Scientist: The target is a Roadblock/LAMTOR2 domain-containing protein from Myxococcota: MTNAADSQEDAIDRGVSEFGEILGEFIEGVPHALGIVLSDGVDDTIDTAHRPAKIESIDVCIAGAQVGQAMCRLTIDTIIFGLGRALIVLESDEFVLMSKLLWEEYLVTSVLDPKVNIARAMREFEEVADKTLALLR

The starting nanobody, numbered sequentially, is: EVQLVESGGGLVQPGRSLTLSCAASGFKSPIPIMGWYRQAPGKQRELVAAILGQAAYIADSVKGRFTISRDNAKNSIYLQMNSLRPEDTALYYCARFDPDSDDGVDVYWGQGTQVTVSS

Colleague: All structures and outcomes here are computed predictions about the interface, not measurements.

Scientist: What happens with phenylalanine in place of the binder's Ser29, glycine in place of Pro30 and serine in place of Pro32?

Colleague: A predicted loss. In CDR1, Ser29 rests on target Trp103 and Pro30 on target Glu104. The variant has no reliable placement, so the cause is unclear.

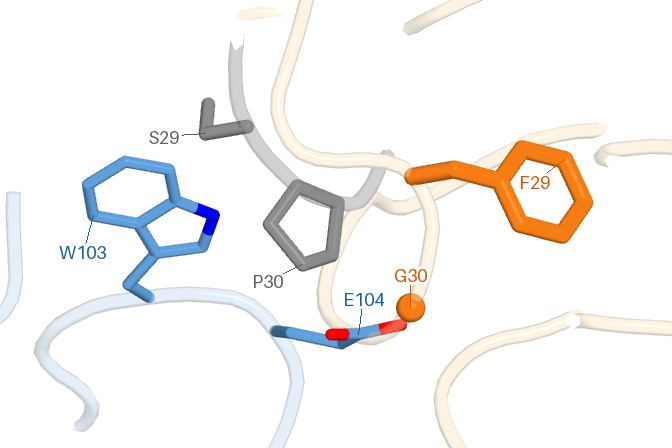
The Phe29 and Gly30 changes (orange, old side chains gray) are overlaid on the earlier pose beside target Trp103 and Glu104 (blue). Dashes in these pictures mark polar contacts in a single prediction; some don't hold up in repeat predictions, and the text doesn't count them.

Scientist: And glutamine in place of both Leu52 and Phe97, with isoleucine in place of Pro99?

Colleague: That underperforms in silico, with no convincing pose. Leu52 in CDR2 and Phe97 in CDR3 cover a greasy target helix, including Ile76, Ile79 and Ile80, which polar glutamine probably suits poorly.

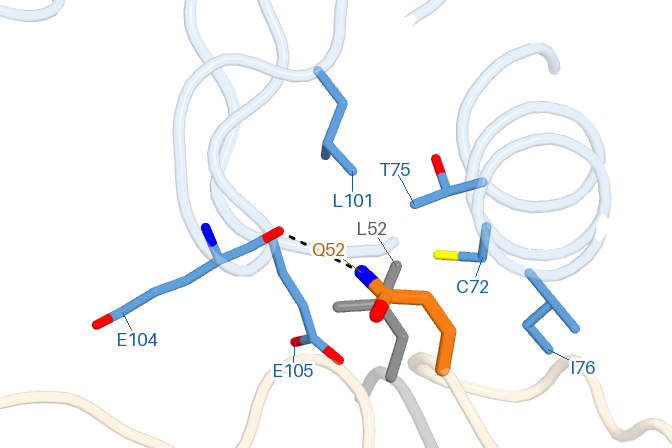
The Gln52 change is shown with target Cys72, Thr75 and Ile76.

Scientist: What about valine in place of Ile31, alanine in place of Pro32 and serine in place of Ala50?

Colleague: Predicted affinity falls. The original residues only graze the target and the new pose is uncertain, so contacts don't explain it.

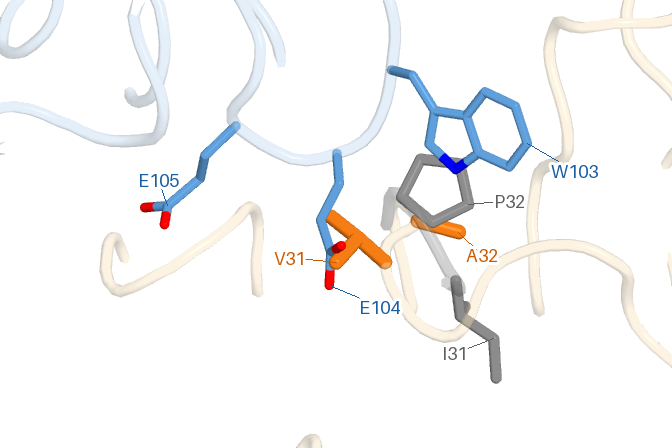
The Val31 and Ala32 changes are overlaid on the earlier pose near target Glu104.

Scientist: Leucine in place of Tyr57, aspartate in place of Phe97 and alanine in place of Ser101?

Colleague: These are expected to hurt. No dependable pose emerges, but trading Phe97's ring for a charge beside target Ile79 and Ile80 is a plausible cause.

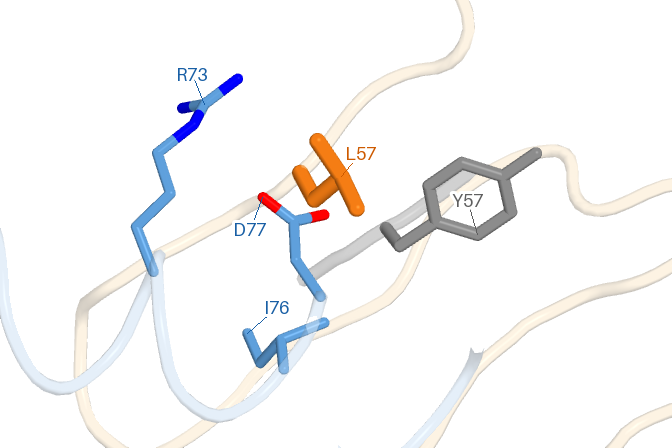
The Leu57 change appears with target Arg73, Ile76 and Asp77.

Scientist: How about asparagine in place of Pro30, valine in place of Ile33 and alanine in place of Gly53?

Colleague: A predicted gain, making this the working design. Asn30 meets target Trp103 and forms a backbone-to-backbone hydrogen bond with target Glu104, perhaps because removing proline frees the backbone. Ala53 rests against target Glu105, while the shorter Val33 keeps target Ile79 but loses Ile80. No single change can take the credit.

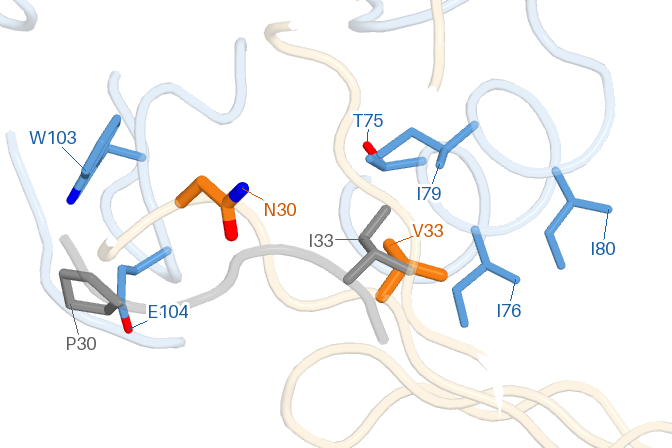
The Val33 and Asn30 changes appear with target Ile79, Ile80, Trp103 and Glu104.

Scientist: From there, alanine in place of Tyr57, leucine in place of Pro99 and glutamate in place of Ser101?

Colleague: Predicted affinity rises, and all three carry forward. Position 99 shifts from target Ile79 to the target loop at Gly84 and Arg85, which leucine may reach more easily. Ala57 largely releases target Arg73, and Glu101 has no lasting partner. Binder Gln54 gains a hydrogen bond to target Val42's backbone.

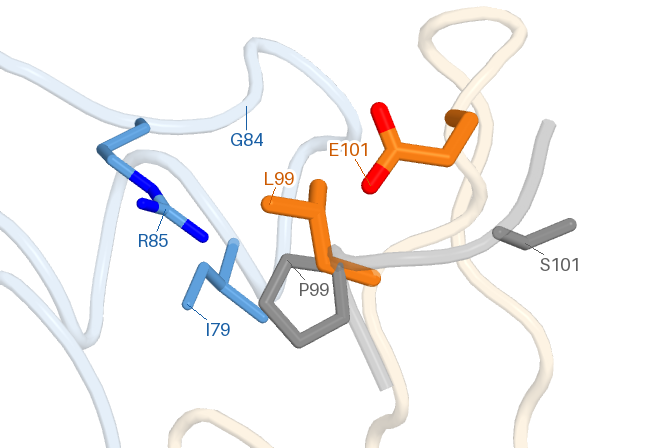
The Leu99 and Glu101 changes are shown with target Ile79, Gly84 and Arg85.

Scientist: And glutamine in place of Pro32, with glycine in place of Asp103?

Colleague: This outperforms the working design in silico and replaces it. Gln32 gives up proline's contact with target Glu104, and Gly103 only brushes target Gly84. The benefit may be indirect, with looser loops letting binder Ile31 settle on target Leu102 and framework Leu47 on target Ile80.

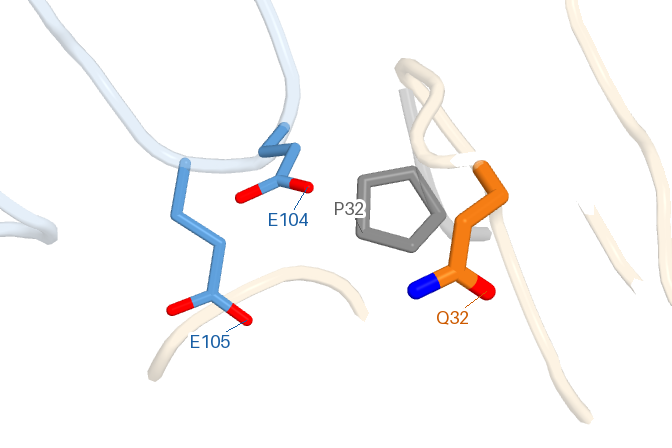
The Gln32 change appears with target Glu104 and Glu105.

Scientist: What about arginine in place of both Leu52 and Gly103, with valine in place of Ala56?

Colleague: A large predicted loss. Arg52 hydrogen-bonds to target Glu104's backbone but abandons leucine's contacts with target Cys72 and Thr75, suggesting that charge fits this largely nonpolar patch badly. Val56 and Arg103 hardly engage.

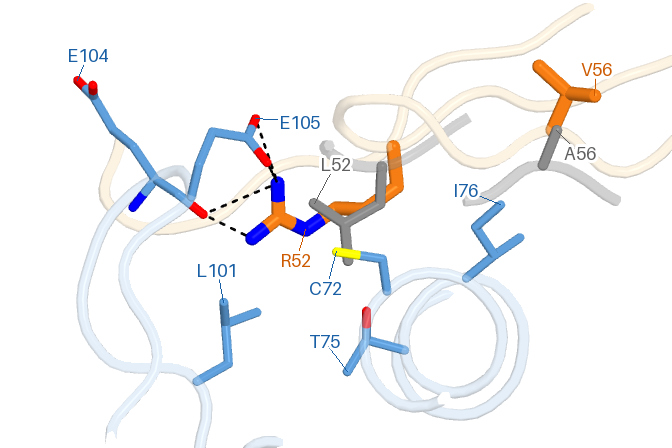
The Arg52 and Val56 changes appear with target Cys72, Thr75, Ile76 and Glu104.

Scientist: Valine in place of Leu52 and arginine in place of Ala56?

Colleague: Predicted affinity falls steeply, with no trustworthy pose. Leu52 spans the target's helix and its strand residue Leu101. Valine may be too short for that, though Arg56 could also interfere.

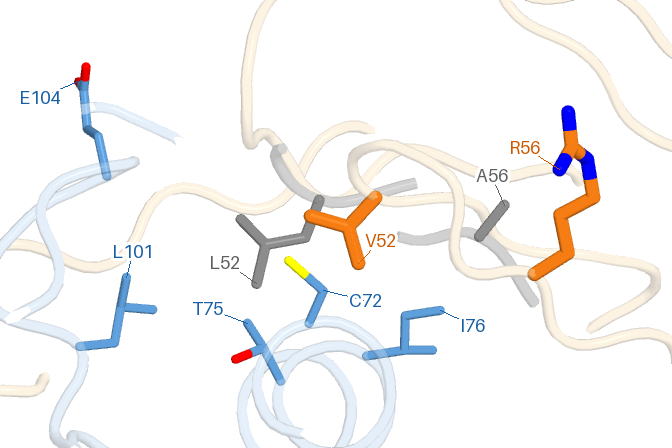
The Val52 and Arg56 changes are shown with target Cys72, Ile76 and Leu101.

Scientist: How do proline in place of Ser29 and tyrosine in place of Ile31 fare?

Colleague: They are predicted to weaken binding greatly. Proline, lacking both a hydroxyl and a backbone NH, loses Ser29's hydrogen bonds to target Trp103 and Glu104. Tyr31 trades target Leu102 and Trp103 for the helix, so CDR1 seems to lose its hold on the strand.

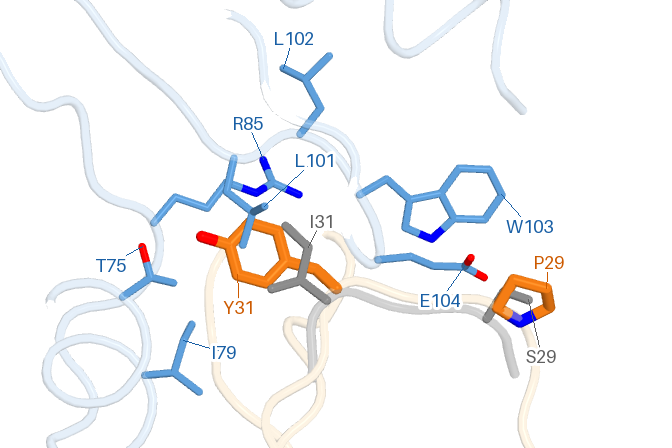
The Tyr31 and Pro29 changes appear with target Ile79, Leu101, Trp103 and Glu104.

Scientist: And tyrosine in place of both Ile31 and Ala55?

Colleague: That underperforms badly in silico. Tyr31 leaves the target strand for target Glu104, and Tyr55 swaps target Arg73 for Val42 and Gln69. The binder's hydrogen bonds to target Trp103 and Val42 disappear, possibly because the rings are too bulky.

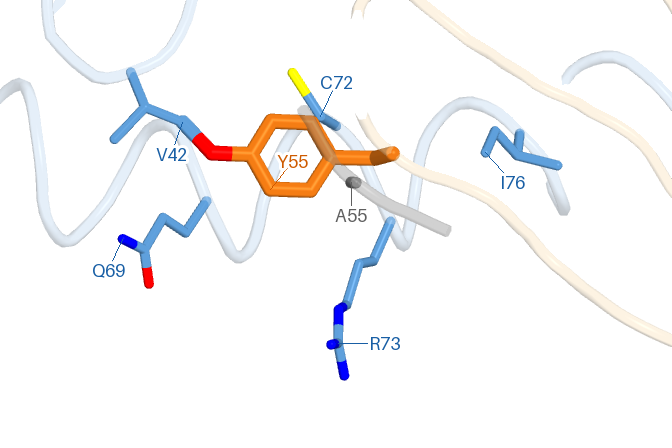
The Tyr55 change is shown with target Val42, Gln69, Cys72 and Arg73.

Scientist: Arginine in place of Ala53, glutamine in place of Leu99 and tyrosine in place of Gly103?

Colleague: Together they are expected to hurt considerably. Arg53 hydrogen-bonds to target Glu105's backbone, and Tyr103 to target Arg85. But Gln99 retreats to target Ile79, binder Ser29 loses target Trp103 and binder Ile31 loses target Leu101. The new bonds apparently cannot compensate.

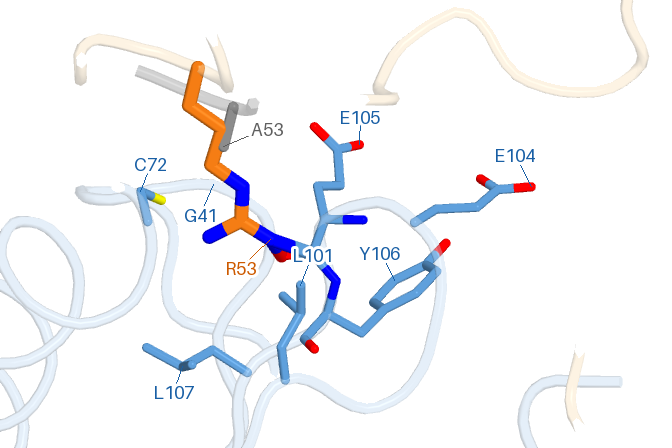
The Arg53 change appears with target Cys72 and Glu105.

Scientist: What of lysine in place of Ala53, aspartate in place of Ala57 and glutamate in place of Phe97?

Colleague: Predicted affinity drops sharply, and the binder cannot be placed reliably. Each design replacing Phe97 with a polar residue has lost ground, hinting that target Ile79 and Ile80 need nonpolar cover, though none isolates that change.

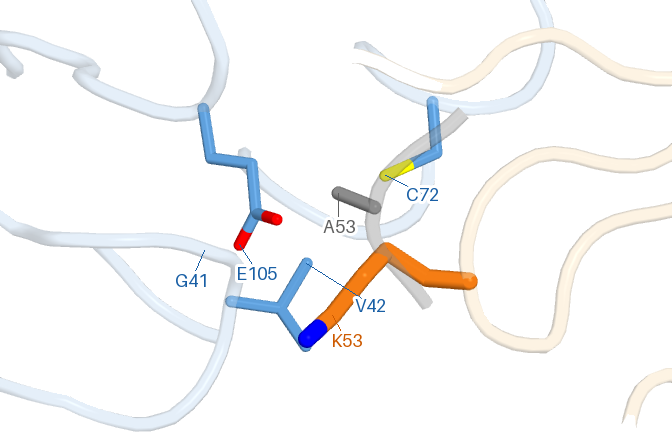
The Lys53 change is shown with target Val42, Cys72 and Glu105.

Scientist: Valine in place of Ala50, leucine in place of Ile51 and aspartate in place of Ala55?

Colleague: A heavy predicted loss, without a credible pose. Ala55 lies against target Cys72 and Arg73, where aspartate may fit poorly despite the nearby positive charge. The other positions hardly reach the target but might shape CDR2.

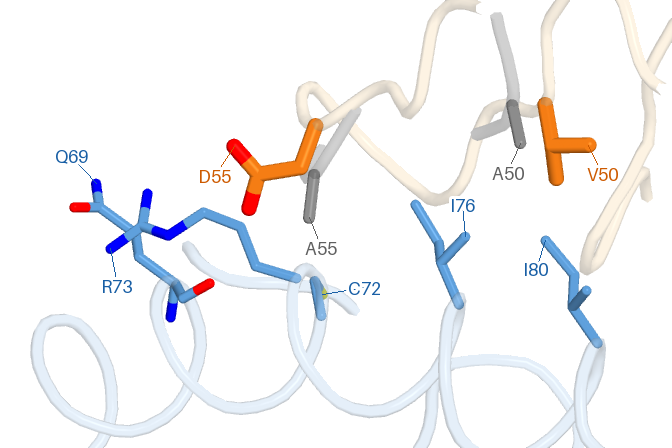
The Asp55 and Val50 changes appear with target Cys72, Arg73, Ile76 and Ile80.

Scientist: And leucine in place of Ile31, with phenylalanine in place of Leu99?

Colleague: They are predicted to weaken binding markedly. Phe99 reaches target Leu101, while Leu31 leaves that strand for target Glu105 and binder Ser29 loses its hydrogen bonds. The ring may compete with CDR1 for space, or isoleucine's branching may matter.

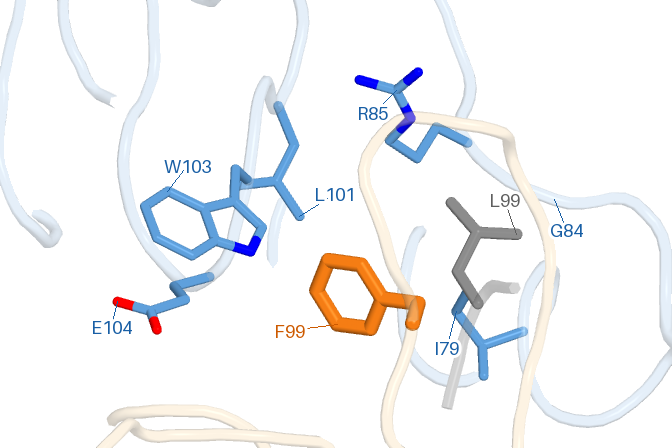
The Phe99 change is shown with target Ile79, Arg85 and Leu101.

Scientist: How about tyrosine in place of Ala55 and serine in place of Val105?

Colleague: Predicted affinity falls a long way. Tyr55 again loses target Arg73, and binder Gln54's bond to target Val42 goes too. In CDR3, small, polar Ser105 gives up valine's contact with target Ile79. Either change could be responsible.

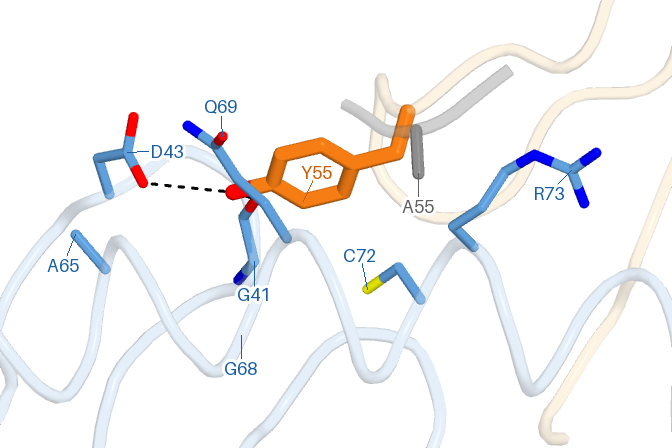
The Tyr55 change appears with target Gln69, Cys72 and Arg73.

Scientist: Phenylalanine in place of Ser29 and threonine in place of Ala56?

Colleague: That underperforms in silico. Phe29 still touches target Trp103 but lacks serine's hydrogen bonds, which seems to outweigh a new bond from Thr56's backbone to target Arg73.

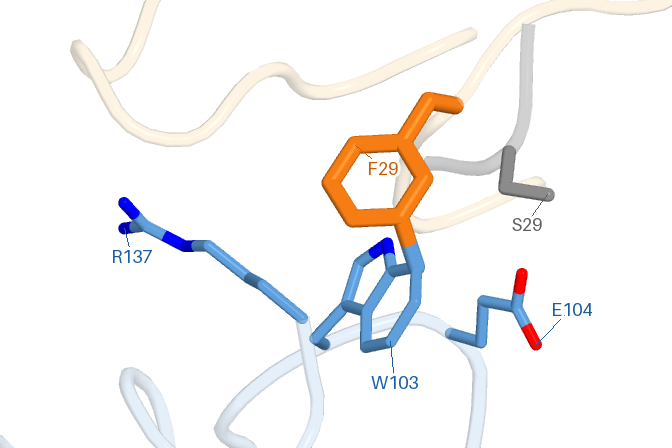
The Phe29 change is shown with target Trp103 and Glu104.

Scientist: What about valine in place of Ile31 and isoleucine in place of Leu52?

Colleague: A large predicted loss. Val31 no longer reaches target Leu102, and Ile52 loses target Thr75 and Leu101. Both remain hydrophobic, so length and branching appear to matter too.

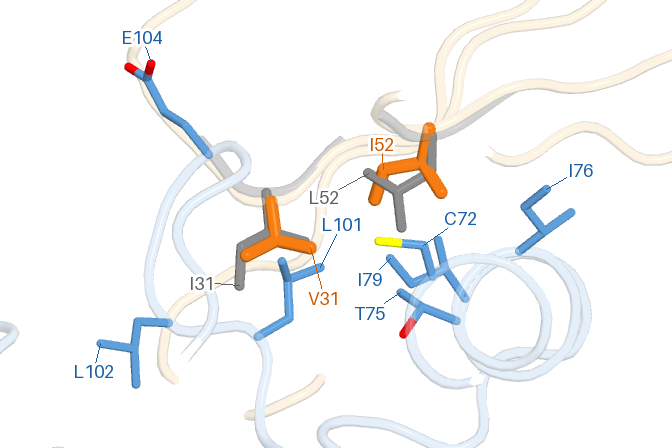
The Val31 and Ile52 changes appear with target Thr75, Leu101 and Leu102.

Scientist: Which design is best overall?

Colleague: The working design carrying Asn30, Gln32, Val33, Ala53, Ala57, Leu99, Glu101 and Gly103. It far outperforms the start in silico, though its modelled interface is only moderately certain: EVQLVESGGGLVQPGRSLTLSCAASGFKSNIQVMGWYRQAPGKQRELVAAILAQAAAIADSVKGRFTISRDNAKNSIYLQMNSLRPEDTALYYCARFDLDEDGGVDVYWGQGTQVTVSS

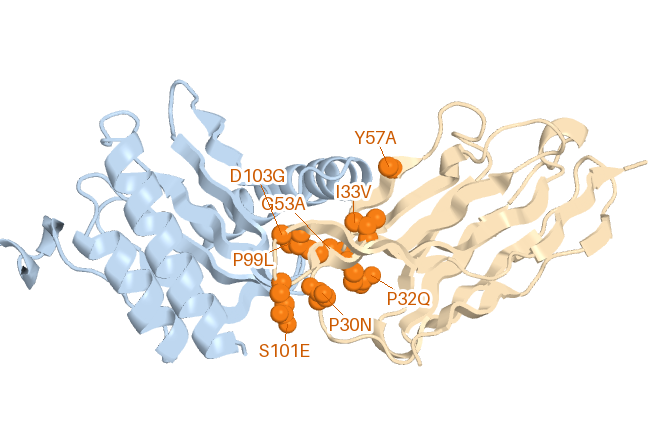
The whole complex shows the target in pale blue, the binder in pale orange and the changed side chains as orange spheres.

Scientist: So what does this target want from a binder?

Colleague: The predictions favor closely fitted hydrophobic side chains: Ile31 on the target strand from Leu101 to Trp103, Leu52 between strand and helix, and Val33, Leu47, Phe97 and Val105 over the helix's isoleucines. Leu99 covers the target loop at Gly84 and Arg85.

Around that core, they favor small alanines at binder positions 53 and 55, plus polar anchors. Ser29 bonds to target Trp103 and Glu104, and Gln54 to target Val42 and Gln69. Target Glu105 takes a salt bridge from framework Arg70 and a hydrogen bond from framework Asn72.

They disfavor polar residues at binder positions 52 and 97, bulk or charge at 53 and 55, losing Ser29, and even modest reshaping at 31 and 52. Because the changes always come in groups, each of these preferences remains an inference.